A glutamine near the start of a helix, followed by small alanines and a threonine, marks this site on a permease from Sphingomonadales. The target sequence may be just one domain of that protein, and the binder is a 93-residue minibinder.

Target: MRALALSLILLATASCGQQPGSASASLPLQGRVTDEAGLLSTQQKAAITARLVDLERTKGYQFAVVTVNSLKGQDIADYTRDLGNSWGIGRKNINDGVILLVAPNERRVRIGVGKGLEQTLTDEKAAGIIQTEITPRFASGDMPGGISAGVGAVITALNPAKVHLASHVGHSQTGPAHGVAAPELQAASR

Starting binder: MKLEELKKKVKEYKGILKKVKDPGKIKKVDKNLVEETDLSEDYPDLKMLVIKDKDGKEVAVAFSAKINGKEKLYLASVNEDNDVELKEIEWED

Modelled complex:
Amino acid sequence: MRALALSLILLATASCGQQPGSASASLPLQGRVTDEAGLLSTQQKAAITARLVDLERTKGYQFAVVTVNSLKGQDIADYTRDLGNSWGIGRKNINDGVILLVAPNERRVRIGVGKGLEQTLTDEKAAGIIQTEITPRFASGDMPGGISAGVGAVITALNPAKVHLASHVGHSQTGPAHGVAAPELQAASR
Amino acid sequence: MKLEELKKKVKEYKGILKKVKDPGKIKKVDKNLVEETDLSEDYPDLKMLVIKDKDGKEVAVAFSAKINGKEKLYLASVNEDNDVELKEIEWED
């Protein structure tokens, strides 16, 4: 309590208008994929971007992928929330934003989910995606593969009807129309 | 595909494009200095190309597509007005 009075002296030094050490506020947005840590090639960023664009077009959800060099001592959940708010991820009154944040040097990953999506992508499901799709690939040294797999799993959770339809088509013996049109058209083009 | 469709598709990738002050200086591309990525099942001839310098540094992004039946190559960049530009370029002989 009285440490707050001593903090007033420190607050006077922080009168430059920003909280020192808030690294999330200084990281500029670089589109749907911001790869500060350099984990992704341009091709990998483009492939992920294509999927994030498609999700926004089909469902309206804004999904960003972020890699950072350091959390600068912040808790990853706080860092991710502050970054999403600073960048304005998600529609303002709908809160339908998602952030996959990777801090490779701290060996941390988080899926931050806006309030509008908490029942669609629950904490349990987000943690399950990290545990099954992301962490094992990171542990094997495949960080781009872990990010890509995590993106795919989040998209599936946010748009399950699209994935279900694709599996159903492949299962439902529409194969003659699907298989005949696709393979024969490609063979005929060659 | 049509060039207008290519322009719309490329705008979706604006965030990975480079700001190029003088895109007219990039007229030809050495095939040995690019990496290709397929972007769309709807346009199987549409490819993104990452152009690298001799040291392996990524310096530009291009797109290859069939435009009205002819394979064309376009440098994709962001201009000073933050708009996407496409400029036709050629493979180096």

Structures and outcomes here are all computed: a prediction, not an assay, decides each verdict.

At the start, the binder's first helix lays Glu12, Tyr13 and Ile16 along the target helix from Thr42 to Val53, with binder Lys9 near target Arg57. Binder strand residues Glu35, Met48 and Val50 meet the glutamine, Gln43, and binder Glu58 reaches target Thr42.

## Mutant 1: E58H

Bottom line on E58H: much poorer predicted binding. The binder's loop residue Glu58 hydrogen-bonds to target Thr42, whereas the histidine mutant cannot be placed reliably on the target. Histidine is shorter and usually uncharged, so it probably cannot stand in for the carboxylate.

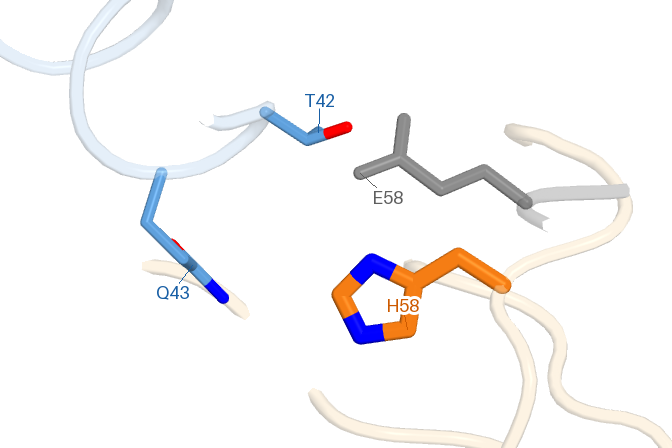
E58H near target Thr42 and Gln43, with the old side chain gray, the new one orange and target residues blue. These views use one predicted model apiece and draw its polar contacts as dashes; the description keeps to bonds found in a majority of the models.

## Mutant 2: G15L/I16L/E35N

Relative to the running best, G15L/I16L/E35N leaves the predicted association about the same. In the binder's first helix, Leu15 rests against target Gln30, which glycine only grazed, and Leu16 keeps isoleucine's contacts with target Thr42, Lys45 and Ala46. Binder Asn35 still touches target Gln43 but lacks the glutamate's hydrogen bond.

The pose shifts: the backbone of binder Glu36 now bonds to Gln43, and binder Thr37 meets target Ala46 and Ala47. Gains and losses may cancel, and the starting design stays.

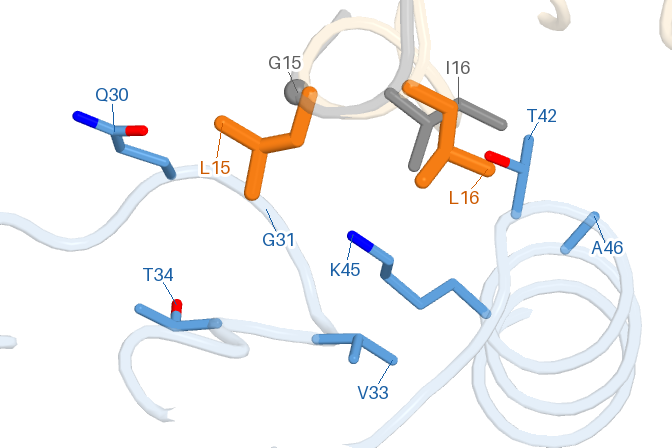
I16L and G15L with target Gln30, Thr42, Lys45 and Ala46, the old binder laid onto the new pose.

## Mutant 3: Y13I/V50Y

With Y13I/V50Y, the binder is predicted to grip the target worse. Binder Tyr13 covers target Ala46, Thr49 and Ala50, while binder Val50 sits against target Thr42 and Gln43. The mutant's placement is uncertain. Isoleucine may cover too little, or the new tyrosine may crowd the interface.

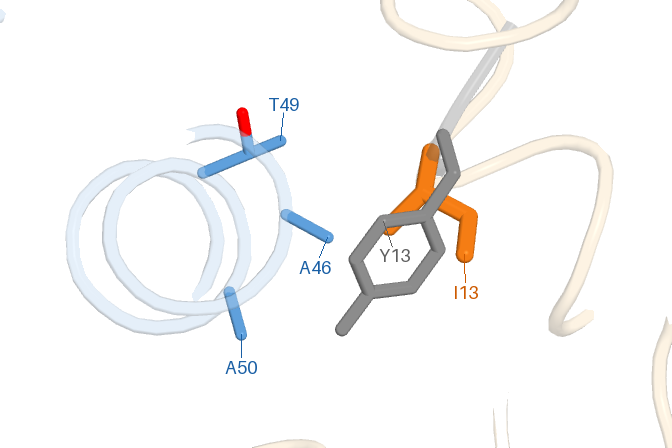
Y13I laid onto the earlier pose, beside target Ala46, Thr49 and Ala50.

## Mutant 4: E12R/I16E/L39F

The computed effect of E12R/I16E/L39F is strongly unfavorable for binding. Before replacement, binder Glu12 touches target Val53, binder Ile16 lies over target Thr42, Lys45 and Ala46, and binder Leu39 skims Ala46. No dependable pose remains. Burying a carboxylate at position 16 could be costly, but the charge reversal and the bulkier loop residue are also suspects.

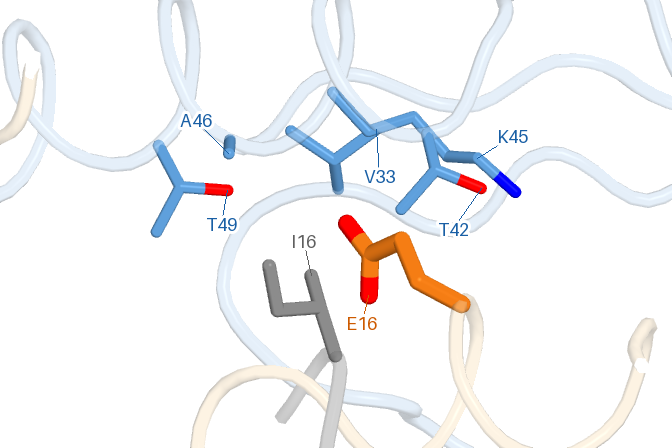
I16E with target Thr42, Lys45, Ala46 and Thr49.

## Mutant 5: Y13F/E35A

For the binder carrying Y13F/E35A, the modelled association is heavily disfavored relative to the running best. Binder position 13 keeps its ring but loses its hydroxyl, and alanine removes the group through which binder Glu35 hydrogen-bonds to target Gln43. The complex is no longer well defined, and either loss could be responsible.

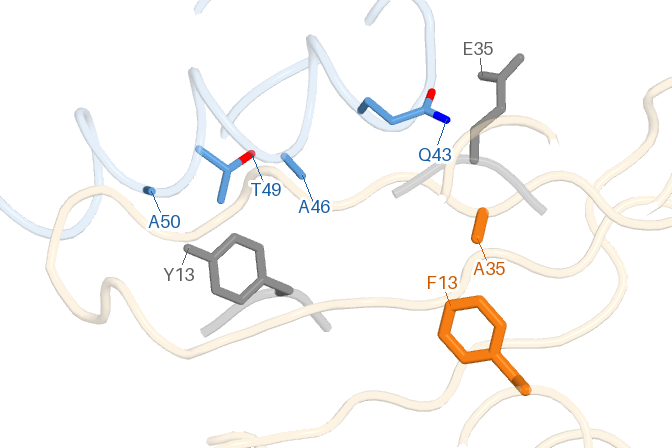
Y13F and E35A laid onto the earlier pose, with target Gln43, Ala46, Thr49 and Ala50.

## Mutant 6: Y13N/E36L

Were the binder to take on Y13N/E36L, the expected result would be a large loss of binding. A small amide replaces the binder ring covering target Ala46, Thr49 and Ala50, and no trustworthy pose emerges. Binder Glu36, on the first strand, has no persistent target contact to lose, so suspicion falls on position 13.

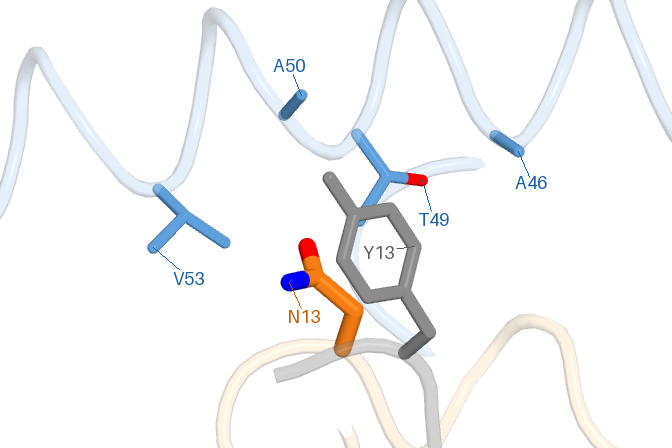
Y13N laid onto the earlier pose, with target Ala46, Thr49, Ala50 and Val53.

## Mutant 7: Y13N

Bottom line on Y13N alone: far poorer predicted binding. The placement again becomes unreliable, so this replacement is enough by itself. The methyl groups of target Ala46, Thr49 and Ala50 offer a shallow, mostly nonpolar surface, which presumably suits a broad ring better than a short polar side chain.

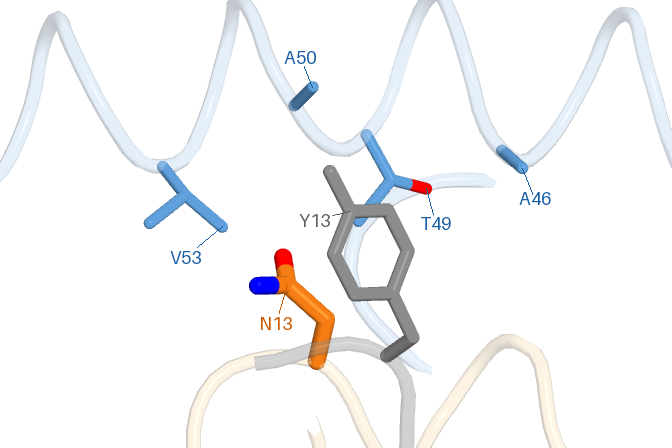
The single replacement Y13N on the earlier pose, facing target Ala46, Thr49, Ala50 and Val53.

## Mutant 8: L39E

Relative to the running best, L39E sharply weakens the predicted association. The binder's loop residue Leu39 only brushes target Ala46, yet with glutamate the model finds no convincing arrangement. So faint a contact does not explain the loss, though a charge may sit badly near the nonpolar patch or unsettle the loop.

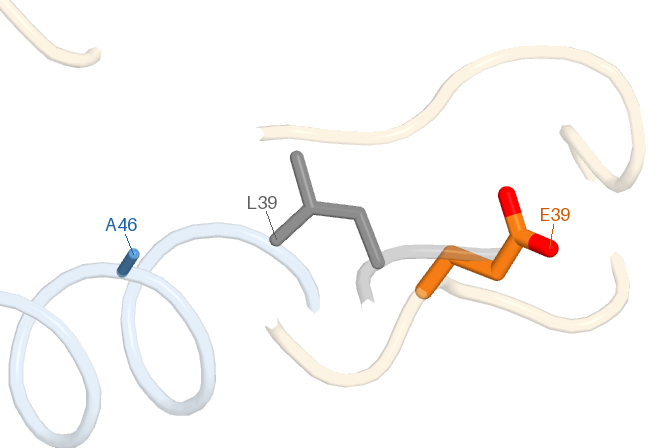
L39E near target Ala46.

## Mutant 9: K14R/M48A

With K14R/M48A, the modelled binder grips the target worse. Binder Lys14 makes no lasting target contact, but Met48, on the binder's second strand, spreads across target Thr42, Gln43 and Ala46. The mutant's pose is doubtful. A gap left by alanine is the likelier cause, although neither replacement is tested alone.

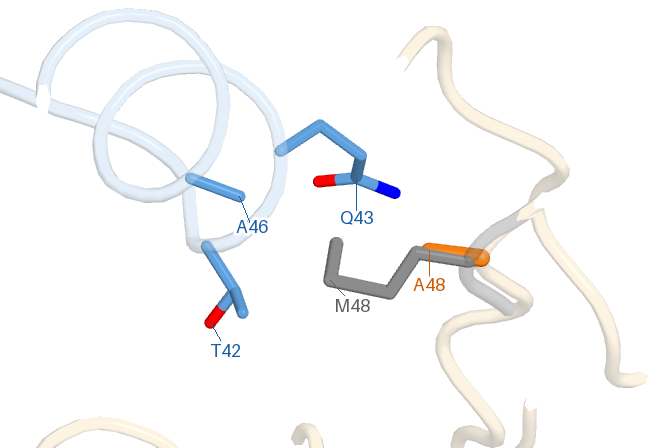
M48A laid onto the earlier pose, with target Thr42, Gln43 and Ala46.

## Mutant 10: K9F/T37Q

The computed effect of K9F/T37Q is strongly favorable for binding. Binder Lys9 sits close to the like charge of target Arg57, and phenylalanine removes that pairing without making a steady contact of its own. Binder Thr37 hardly reaches target Gln43, whereas the longer Gln37 lies against it and hydrogen-bonds to its backbone. Less repulsion and better reach may both contribute. This mutant becomes the running best.

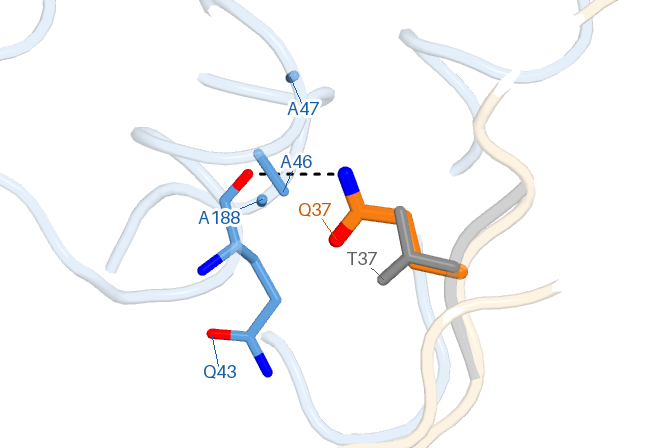
T37Q with target Gln43, Ala46 and Ala47, the old binder laid onto the new pose.

## Mutant 11: V20F

For the binder carrying V20F, the predicted association is favored over the running best. The binder's loop residue Val20 has no steady partner on the target, and Phe20 just grazes target Thr42. The pose shifts, and binder Ile16 loses its contact with Thr42. The ring may help reseat the binder, but the contacts do not clearly account for the gain. V20F is carried forward.

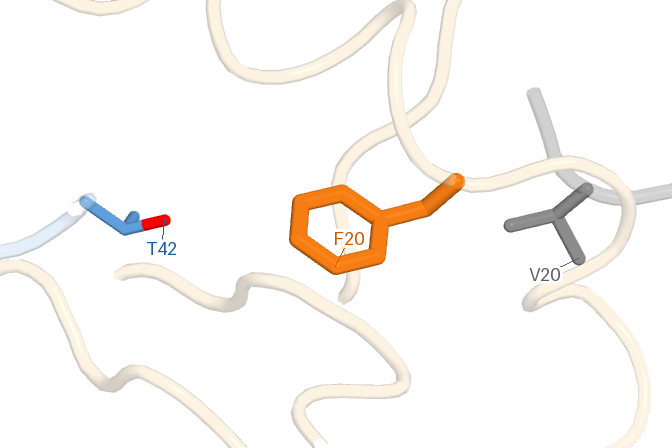
V20F near target Thr42, the old binder laid onto the new pose.

## Mutant 12: Y13T/K19M/V50A

Were the binder to take on Y13T/K19M/V50A, predicted binding would fall steeply. Smaller side chains replace binder Tyr13, now over target Ala46 and Thr49, and binder Val50, against target Thr42. Methionine removes the charge of binder Lys19 near target Lys45, yet the mutant has no credible pose. Lost packing plausibly outweighs any relief from repulsion.

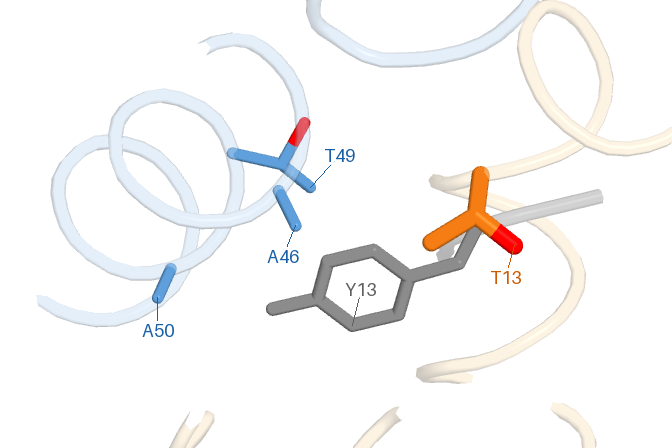
Y13T with target Ala46, Thr49 and Ala50.

## Mutant 13: Y13F/G15E/Q37Y

Bottom line on Y13F/G15E/Q37Y: much poorer predicted binding. In a shifted pose, binder Phe13 still covers target Ala46 and Thr49 and adds Ala50. Binder Glu15 touches target Gln30 and Gly31 but lacks glycine's backbone hydrogen bond to Gln30. Binder Tyr37 keeps target Gln43 while giving up glutamine's contacts with Ala46 and Ala47.

Binder Leu39 gains Ala46, but binder Glu36 loses its backbone bond to Gln43 and binder Val50 leaves target Thr42. Looser seating of the strands may explain the drop, though no single replacement can be blamed.

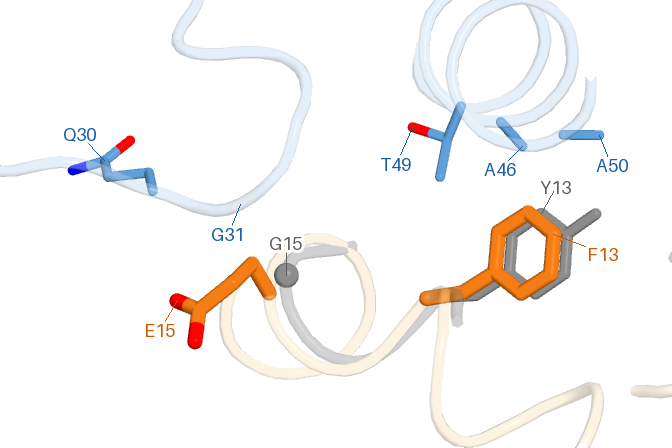
Y13F and G15E with target Gln30, Gly31, Ala46, Thr49 and Ala50, the old binder laid onto the new pose.

## Mutant 14: G15S/E36H/V61H

Relative to the running best, G15S/E36H/V61H weakens the modelled association. At the replaced binder positions little changes: Ser15 bonds to the backbone of target Gln30 and rests against that residue, His36 retains the backbone bond to target Gln43, and His61 skims target Thr42 as valine does.

Elsewhere, binder Glu35 gains contact with Gln43, while binder Gln37 loses it and binder Met48 leaves target Ala46. The cost may therefore be indirect.

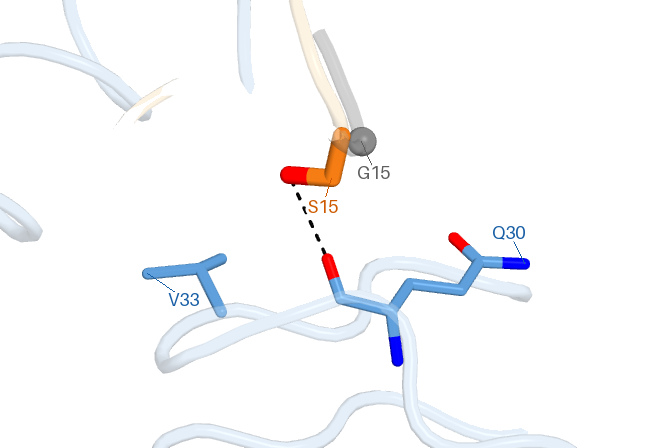
G15S with target Gln30 and Val33.

## Mutant 15: K8R/V29I/D38P

With K8R/V29I/D38P, the binder is expected to grip the target better. Binder positions 8 and 29 have no steady target contact before or after, and binder Pro38, like the aspartate, only brushes target Ala50.

The changes appear elsewhere: binder Glu35 and Val50 settle against target Gln43, and binder Glu58 adds a hydrogen bond to the backbone of target Thr42, while binder Gly15 loses its bond to target Gln30. Proline could stiffen the end of the strand, but its share is not isolated. All three replacements are kept.

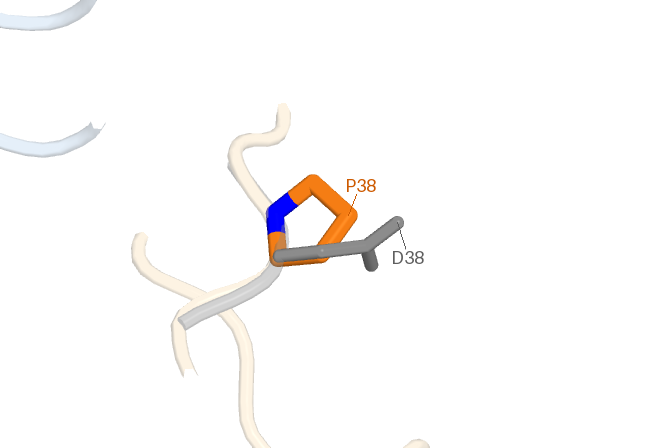
D38P, with no target residue close enough to be drawn.

## What the target wants

The best design overall is mutant 15, carrying K8R/K9F/V20F/V29I/T37Q/D38P. It has a confidently modelled interface and is predicted to bind far better than the start.

Final binder: MKLEELKRFVKEYKGILKKFKDPGKIKKIDKNLVEEQPLSEDYPDLKMLVIKDKDGKEVAVAFSAKINGKEKLYLASVNEDNDVELKEIEWED

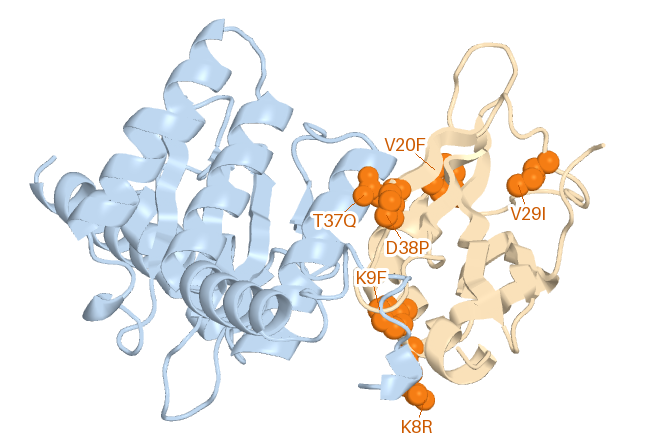
The final complex, target pale blue and binder pale orange, with side chains that differ from the start as orange spheres.

The predictions favor nonpolar cover for the target helix. In the final binder, Tyr13 lies over target Ala46 and Thr49, Ile16 against Lys45 and Ala46, Met48 against Ala46, Leu39 against Ala50, and Val50 against Thr42 and Gln43. Leucine seems tolerable at binder position 16, and phenylalanine beats valine at 20.

The target's polar groups appear to want long hydrogen-bonding partners: binder Glu58 for Thr42, and binder Gln37 for Gln43, with binder Glu35 alongside. The target's arginines are met by acids, with salt bridges from binder Glu12 to Arg32 and binder Asp42 to Arg57, though neither bridge is tested alone.

The clearest things to avoid in the binder are asparagine at 13, glutamate at 39 and histidine at 58. With less certainty, since these changes come in combinations, the predictions also disfavor other substitutes for Tyr13, a charge at 16, alanine at 48 or 50, and a positive charge at 9 near target Arg57.